# Nanobody substitutions against an EthD family reductase

The target is an EthD family reductase from Sphingomonas: MITVTITYPNVEGATFDWGYYQRVHLPMVGQKLSPFGLTMASVFRGVDTAGGGKPQFIAMCLLTFADEQSGRNAMESEGAGELGKDVAKFTNIQPVVQFNKPID

The starting nanobody, numbered sequentially along its chain: QVQLQESGGGLVEAGGSLRLSCLGSGLTRPLDRMGWFRQAPGKEREFVASIIESLGSINYADSVKGRFTISRDNAKNTVYLQMSSLKPEDTAVYYCAGSRRLSAPVWGQGTQVTVSS

Predicted structure:
Amino acid sequence: MITVTITYPNVEGATFDWGYYQRVHLPMVGQKLSPFGLTMASVFRGVDTAGGGKPQFIAMCLLTFADEQSGRNAMESEGAGELGKDVAKFTNIQPVVQFNKPID
Amino acid sequence: QVQLQESGGGLVEAGGSLRLSCLGSGLTRPLDRMGWFRQAPGKEREFVASIIESLGSINYADSVKGRFTISRDNAKNTVYLQMSSLKPEDTAVYYCAGSRRLSAPVWGQGTQVTVSS
Repeated sequence: MITVTITYPNVEGATFDWGYYQRVHLPMVGQKLSPFGLTMASVFRGVDTAGGGKPQFIAMCLLTFADEQSGRNAMESEGAGELGKDVAKFTNIQPVVQFNKPID
Repeated sequence: QVQLQESGGGLVEAGGSLRLSCLGSGLTRPLDRMGWFRQAPGKEREFVASIIESLGSINYADSVKGRFTISRDNAKNTVYLQMSSLKPEDTAVYYCAGSRRLSAPVWGQGTQVTVSS
């Protein structure tokens, strides 16, 4: 299995429309990427750091696929391209996308 | 611990309907995702439908849109797949799958659906 992380760094001047993200963007993620074998999703709002400072990430989205090829196919899909274009509708942040494997 | 058990498969004529059920047991919390996959002989397992609460989405493969409906009964820890306008191409073993956030998915044993022409 493979987990794709999409993180939104809390850069100076960052804006983030939570209403649009939750009501429009996240459902579209499910609809566009589920055909590629999406098996788990987790989404987090940044709160603070352990030292009590501002969060380093405003939001984080973790998407798990059954295998590495499925996750890569999902992120190369037309639907992923549409999701990428939709980012500008809720944030000025450039998300960081990373592929991750479980330790073992 | 968590187990998924499918039921409702069988033989049906083309154009007919079936309702699949998937009962979850061993659950201390509801699963975030529940859904259906299918596998025809000699083919790869393919996505059919899912409900993902963390994304607020109900999702279908293009091949089943308008014909299949997924629904969930949280009180019974059960997910359903209502299949209508069935085609011979829908013949497969149907698997239920579910997961919590940050957990590996759990799979059912599968139920056979056979659509005759």

All structures and binding outcomes here are computed predictions rather than measurements.

## Arg33Phe/Ser54Thr

Would dropping Arg33Phe/Ser54Thr mean missing a better binder?

Result: Yes, predicted binding is far better, and this variant becomes the reference.

In CDR1, Phe33 gives up arginine's hydrogen bond to the target's Leu38 backbone but still rests against Thr39. In CDR2, Thr54 keeps serine's bond to the target's Ala41 backbone. Both add nonpolar surface, which may suit this partly hydrophobic stretch.

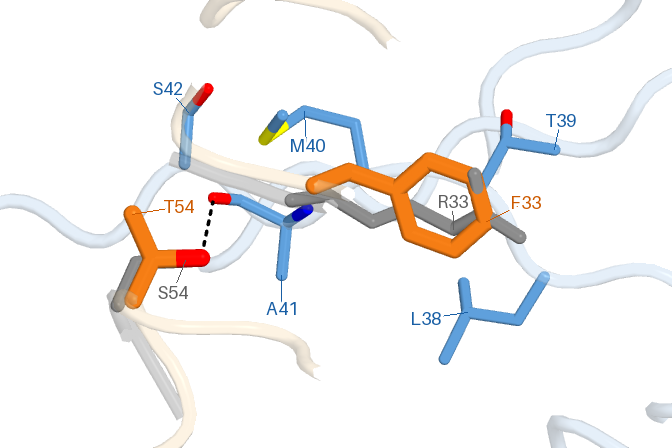
Arg33Phe/Ser54Thr, with old side chains gray, new ones orange and target residues Leu38 to Ser42 blue. The close-ups each come from a single predicted structure, whose polar contacts are dashed; only those that persist from model to model count as bonds in the text.

## Leu55Val/Ser57Met/Leu102Ser

Does Leu55Val/Ser57Met/Leu102Ser make the binder stick better?

Result: No, modelled binding is far worse.

Leu55 reaches the target's Leu26, Val29 and Ala41, whereas the shorter valine reaches only Ala41, probably leaving a hydrophobic patch underfilled. Met57 shifts from target Pro27 to Gly30, binder position 102 stays peripheral, and Ser99 loses its hydrogen bond to the target's Thr39 backbone.

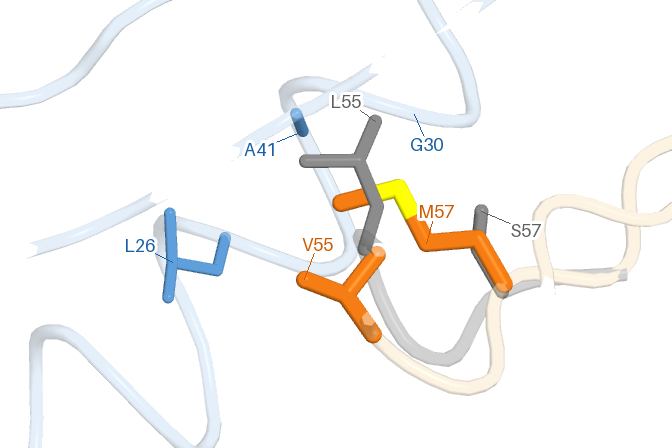
Leu55Val/Ser57Met beside target Leu26, Gly30 and Ala41.

## Asp32Asn/Phe33Lys

Does Asp32Asn/Phe33Lys improve or spoil binding?

Result: It is predicted to spoil it badly.

Asp32 and Phe33 lie against target Met40 and Thr39 in the reference. The variant cannot be placed reliably, so the cost of replacing a ring with a charge is only a possible explanation.

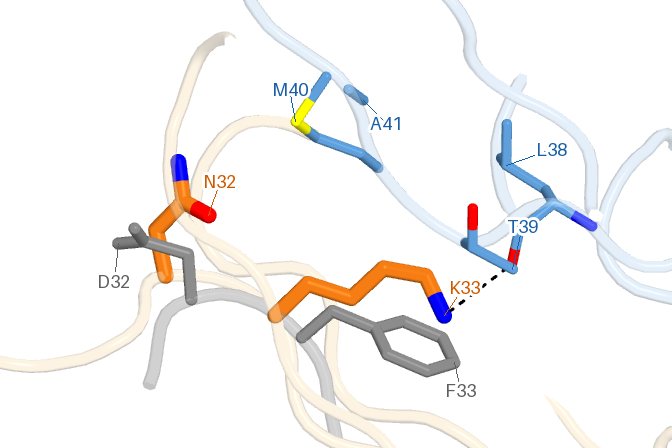
Asp32Asn/Phe33Lys with target Thr39 and Met40.

## Gly56Asn/Arg101Gly/Ala104Gly

Is Gly56Asn/Arg101Gly/Ala104Gly an upgrade over the reference?

Result: Yes, it is a predicted upgrade and becomes the new reference.

Before and after, these positions only graze the target: 56 at Pro27, 101 at Met40 and Ser42, and 104 at Met1. The contacts don't explain the gain, though two glycines might let CDR3 settle more comfortably.

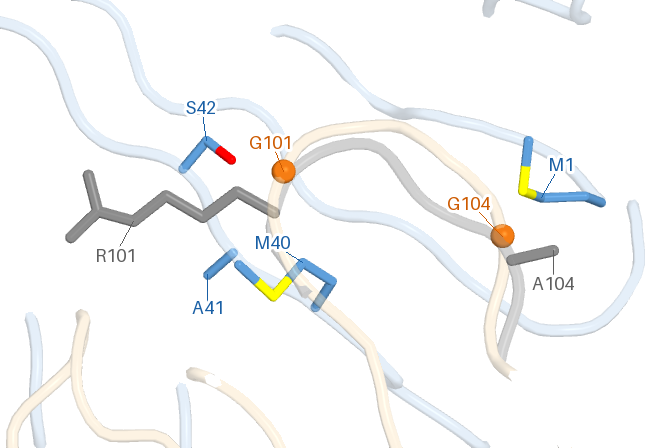
Arg101Gly/Ala104Gly near target Met1, Met40 and Ser42.

## Ser99Phe/Pro105Leu

Does Ser99Phe/Pro105Leu reduce binding?

Result: Yes, computed binding falls.

In CDR3, Phe99 touches target Met1, Thr39, Met40 and Thr64 but cannot make serine's hydrogen bond to the Thr39 backbone. Leu105 meets target Thr39 as proline does. The extra packing may not repay the lost bond.

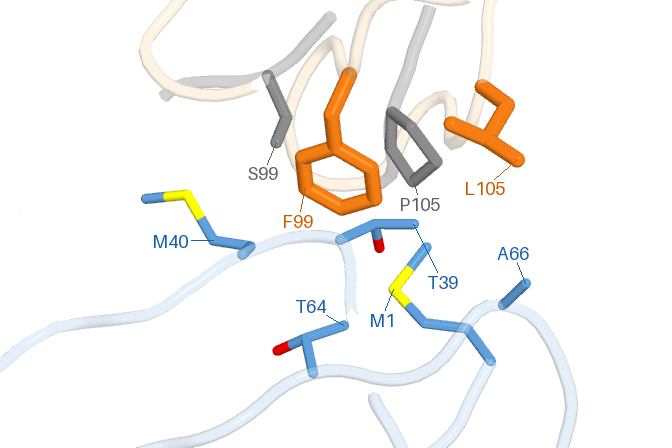
Ser99Phe/Pro105Leu among target Met1, Thr39, Met40 and Thr64.

## Phe33Met/Ser99Pro

Would discarding Phe33Met/Ser99Pro cost us a better binder?

Result: No, drop it; predicted binding declines sharply.

Met33 lies against target Leu38 and Thr39, where the ring meets Thr39 and Met40. Pro99 touches target Met40, but positions 99 and 54 both lose hydrogen bonds to the target's backbone, plausibly loosening the hold on this strand.

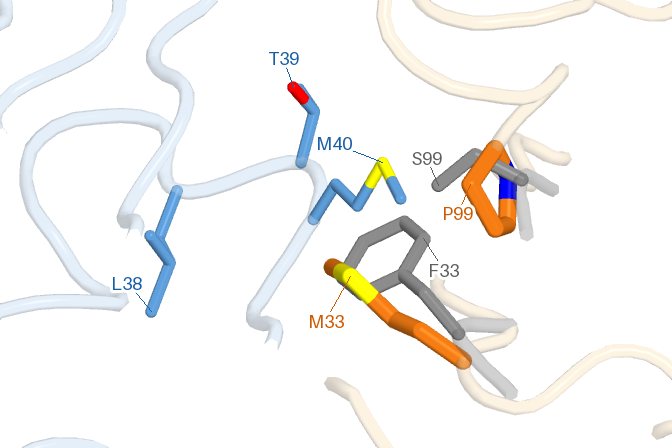
Phe33Met/Ser99Pro beside target Leu38, Thr39 and Met40.

## Arg100Asp/Gly101Lys

Does Arg100Asp/Gly101Lys help the nanobody stick?

Result: Yes, modelled binding improves, and this variant becomes the reference.

Lys101 hydrogen-bonds to target Ser42 through its own backbone, so loop shape may matter more than charge. Position 100 still only skims target Met40. Meanwhile, Thr54 trades its hydrogen bond for packing against target Ala41 and Val43.

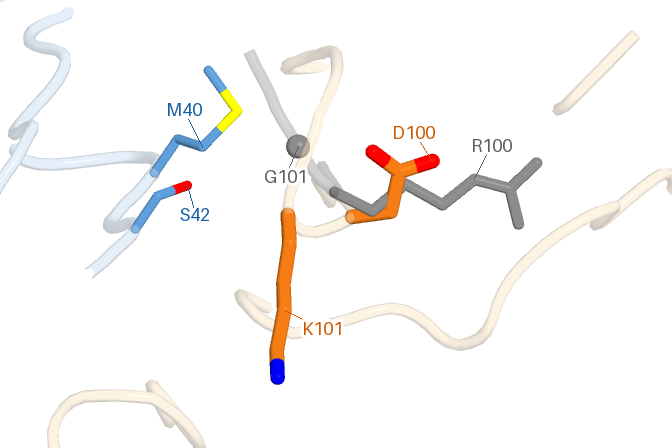
Arg100Asp/Gly101Lys with target Met40 and Ser42.

## Phe33Thr/Leu102Met

Does Phe33Thr/Leu102Met tend to help or harm binding?

Result: It harms predicted binding severely.

Position 33 still meets target Thr39, and 102 still brushes Met40. These unchanged partners don't account for the drop, although threonine offers much less surface than a phenyl ring.

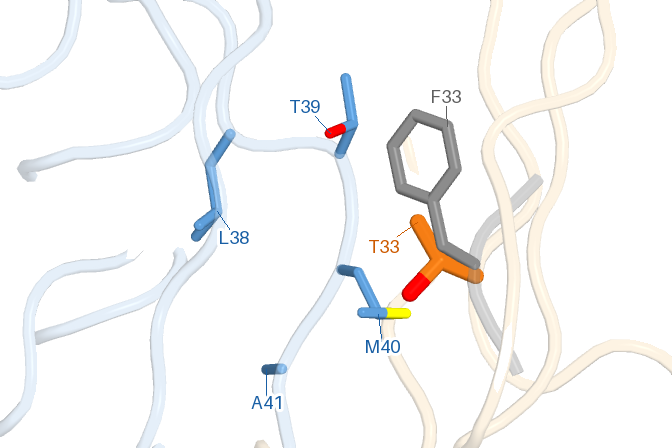
Phe33Thr beside target Leu38 to Ala41.

## Ser57Tyr/Ser99Gln

Is Ser57Tyr/Ser99Gln a step up from the reference?

Result: No, it is a large predicted downgrade.

Ser57 sits against target Pro27, while Ser99 bonds to the target's Thr39 backbone and touches Met40. Larger side chains may crowd both sites, but no dependable bound structure emerges to show this.

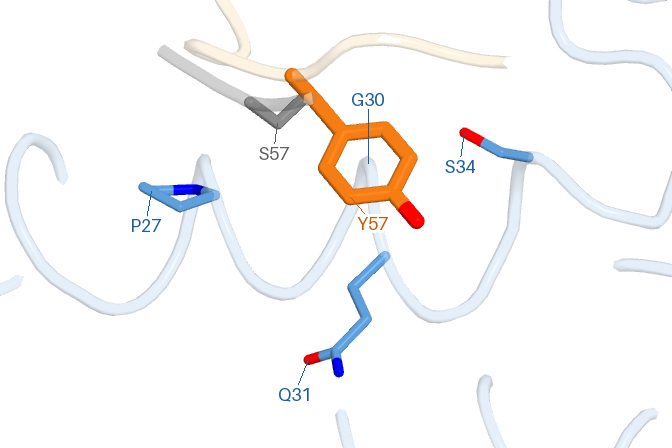
Ser57Tyr with target Pro27, Gly30, Gln31 and Ser34.

## Asn56Leu/Asp100Val

Does Asn56Leu/Asp100Val weaken binding?

Result: Yes, it is expected to weaken it.

Both hydrophobic replacements stay at the fringe: Leu56 grazes target Gln22 as well as Pro27, and Val100 remains near Met40. Lys101 loses its backbone bond to target Ser42, which may be the real cost.

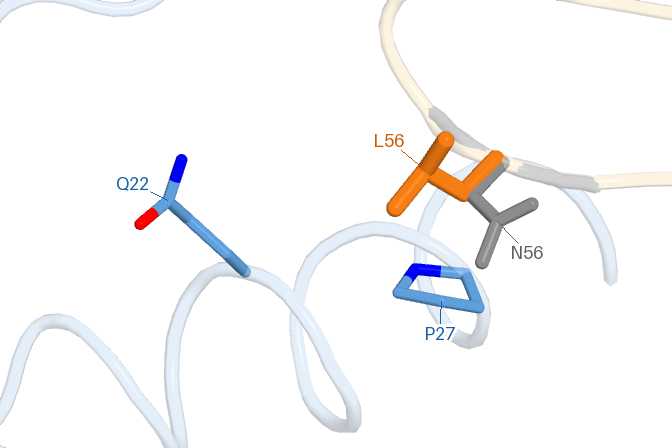
Asn56Leu near target Gln22 and Pro27.

## Phe33His/Ile52Ala

Would leaving out Phe33His/Ile52Ala mean overlooking a better binder?

Result: No, leave it out; computed binding is far worse.

His33 adds a hydrogen bond to the target's Leu38 backbone and touches Leu38, Thr39 and Met40. Ala52, however, loses isoleucine's contact with Leu38. Polar bonding may be a poor exchange for hydrophobic cover here.

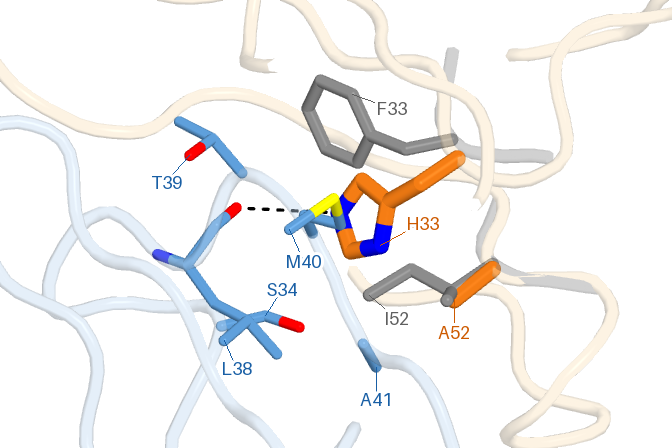
Phe33His/Ile52Ala around target Leu38, Thr39 and Met40.

## Ser57Ala/Ser99Gly/Ser103Ile

Does Ser57Ala/Ser99Gly/Ser103Ile tighten the binder's grip?

Result: No, the modelled grip is much weaker.

Ala57 moves from target Pro27 to Gly30, Gly99 loses steady contact, and position 103 remains marginal. Asn59 also swaps its hydrogen bond to target Ser34 for one to the Gly30 backbone. Smallness alone seems insufficient, and the serine hydroxyls may matter.

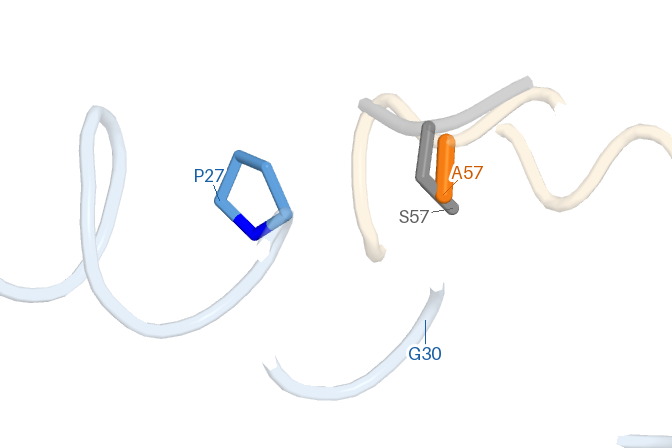
Ser57Ala beside target Pro27 and Gly30.

## Phe33Ser/Thr54Ser

Does Phe33Ser/Thr54Ser improve binding or spoil it?

Result: It spoils predicted binding by a wide margin.

The serines hydrogen-bond to the target's backbone at Thr39 and Ala41. Lost are the ring's packing against Thr39, threonine's against target Ser42 and Val43, and Lys101's bond to Ser42. The new bonds apparently cannot compensate.

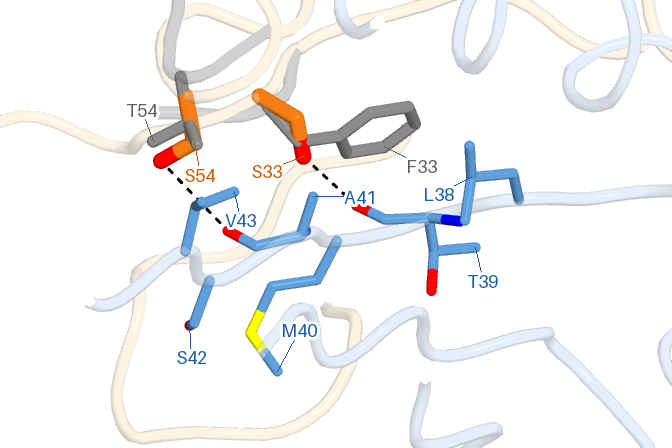
Phe33Ser/Thr54Ser along target Leu38 to Val43.

## Ser50Gly/Ser57Lys

Is Ser50Gly/Ser57Lys an upgrade?

Result: No, the prediction is a steep downgrade.

In the reference, Ser50 lightly touches target Ser34 and Ser57 rests against Pro27. A long, charged lysine may fit poorly beside this helix, but the variant's placement is too uncertain to tell.

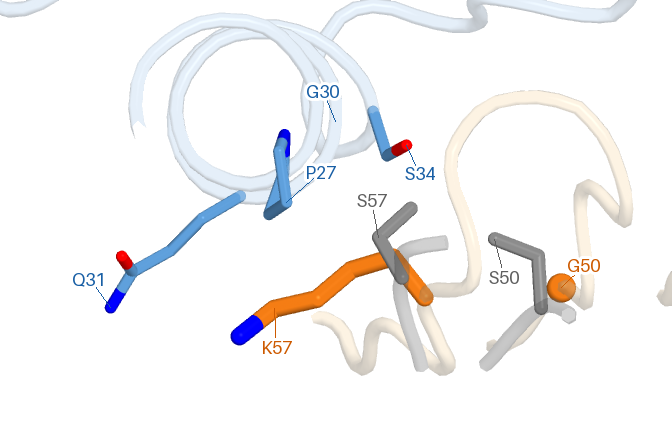
Ser50Gly/Ser57Lys with target Pro27 and Ser34.

## Ser99Pro/Ser103Asp

Does Ser99Pro/Ser103Asp reduce binding?

Result: Yes, modelled binding drops.

Proline has no hydroxyl to bond with the target's Thr39 backbone, and Asp103 loses a faint contact with Met40. Lys101's bond to target Ser42 also disappears. These losses may outweigh Thr54's regained bond to target Ala41.

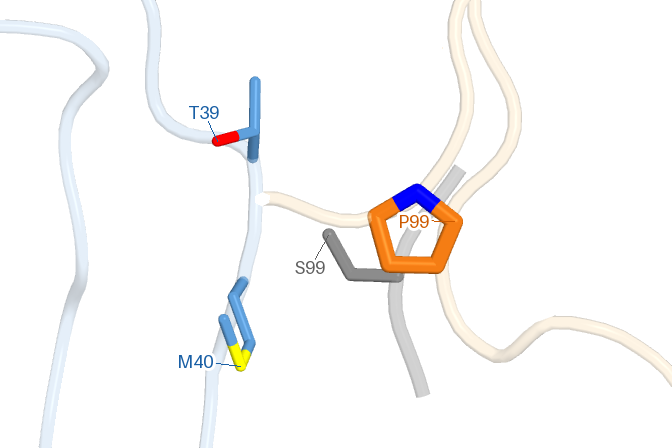
Ser99Pro beside target Thr39 and Met40.

## Phe33Ser/Thr54Ser/Gly104Arg

Would skipping Phe33Ser/Thr54Ser/Gly104Arg mean missing an improvement?

Result: No, skip it; predicted binding falls steeply.

The serines again exchange packing for hydrogen bonds to the target's backbone. Where glycine makes only glancing contact, the binder's Arg104 leans on target Met1 and forms a salt bridge with target Asp104, yet this fails to rescue the serine pair.

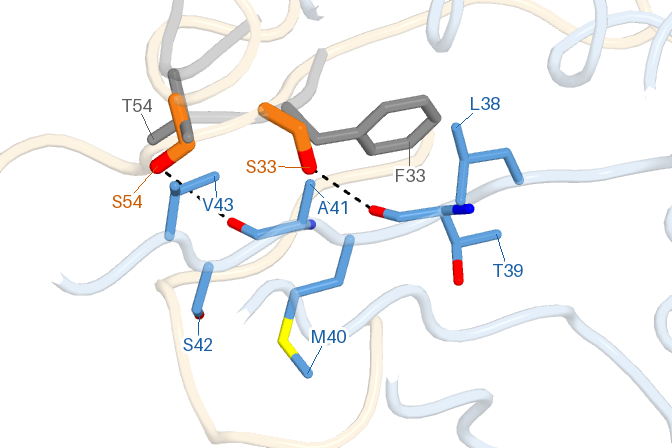
Phe33Ser/Thr54Ser with target Thr39, Ala41, Ser42 and Val43.

## Asp100Pro/Pro105Leu

Does Asp100Pro/Pro105Leu make the binder hold on better?

Result: No, computed binding is worse.

Leu105 keeps the contact with target Thr39, while Pro100 loses its light touch on Met40. Neighbours Ser99 and Lys101 both lose their hydrogen bonds to the target, suggesting that relocating a rigid proline distorts CDR3.

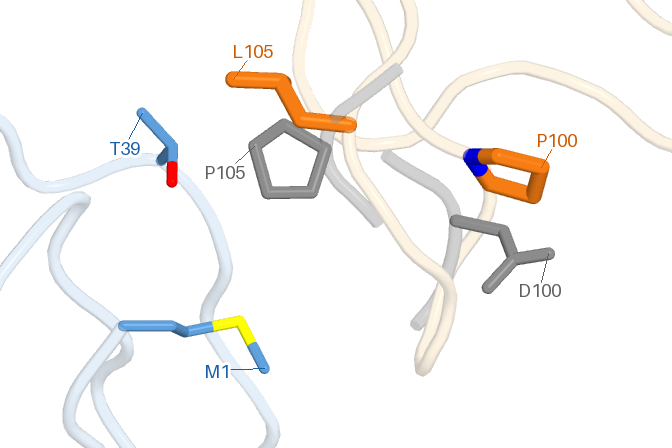
Asp100Pro/Pro105Leu near target Met1 and Thr39.

## Asn59Ile/Gly104Leu

Does Asn59Ile/Gly104Leu help or hurt binding?

Result: It is predicted to hurt it greatly.

Ile59 lies along the target's helix but cannot reproduce asparagine's hydrogen bonds to Ser34 and the Gln31 backbone. Leu104 settles against target Met1 and Pro102, while Ser57 leaves Pro27. Covering polar groups without bonding to them may be costly.

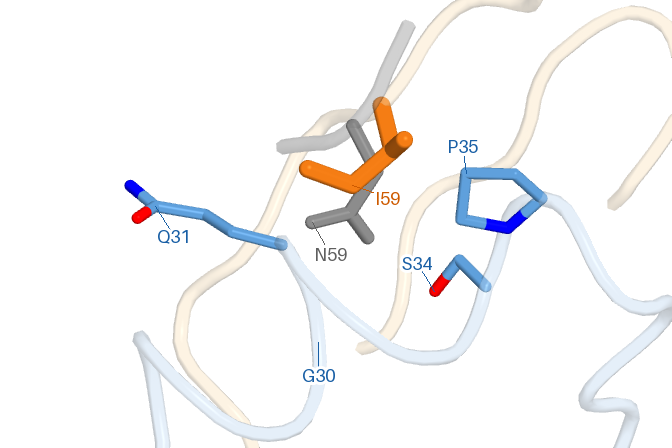
Asn59Ile beside target Gly30, Gln31, Ser34 and Pro35.

## What this target wants from a binder

The best design is the reference reached with Arg100Asp/Gly101Lys: QVQLQESGGGLVEAGGSLRLSCLGSGLTRPLDFMGWFRQAPGKEREFVASIIETLNSINYADSVKGRFTISRDNAKNTVYLQMSSLKPEDTAVYYCAGSDKLSGPVWGQGTQVTVSS

Relative to the start, it carries Arg33Phe/Ser54Thr/Gly56Asn/Arg100Asp/Arg101Lys/Ala104Gly. It is predicted to bind far better, with a confidently modelled interface.

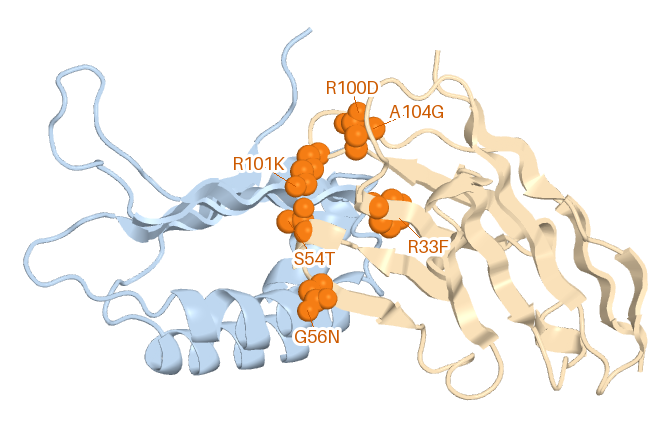
The final complex, with the target pale blue, the binder pale orange and changed side chains as orange spheres.

Because substitutions come in groups, preferences for single positions are inferences. The predictions favor nonpolar packing around the target's Leu38 to Val43 stretch: the binder's Phe33 against Thr39, Ile52 against Leu38, Thr54 along Ala41 to Val43, and Leu55 between Leu26, Val29 and Ala41. Every variant that replaces Phe33 fares far worse. The binder's Pro105 and its untested framework residues Phe37 and Phe47 add further packing.

They also favor compact polar side chains in specific places: Ser99 bonding to the target's Thr39 backbone, Asn59 bonding to target Gln31 and Ser34, and Ser57 beside target Pro27. CDR3 appears to do best in a shape that lets Lys101's backbone reach target Ser42.

The predictions argue against shrinking the hydrophobic anchors, enlarging Ser57 or Ser99, and putting proline at binder positions 99 or 100. In these variants, extra contacts at the rim do not make up for losses at the core.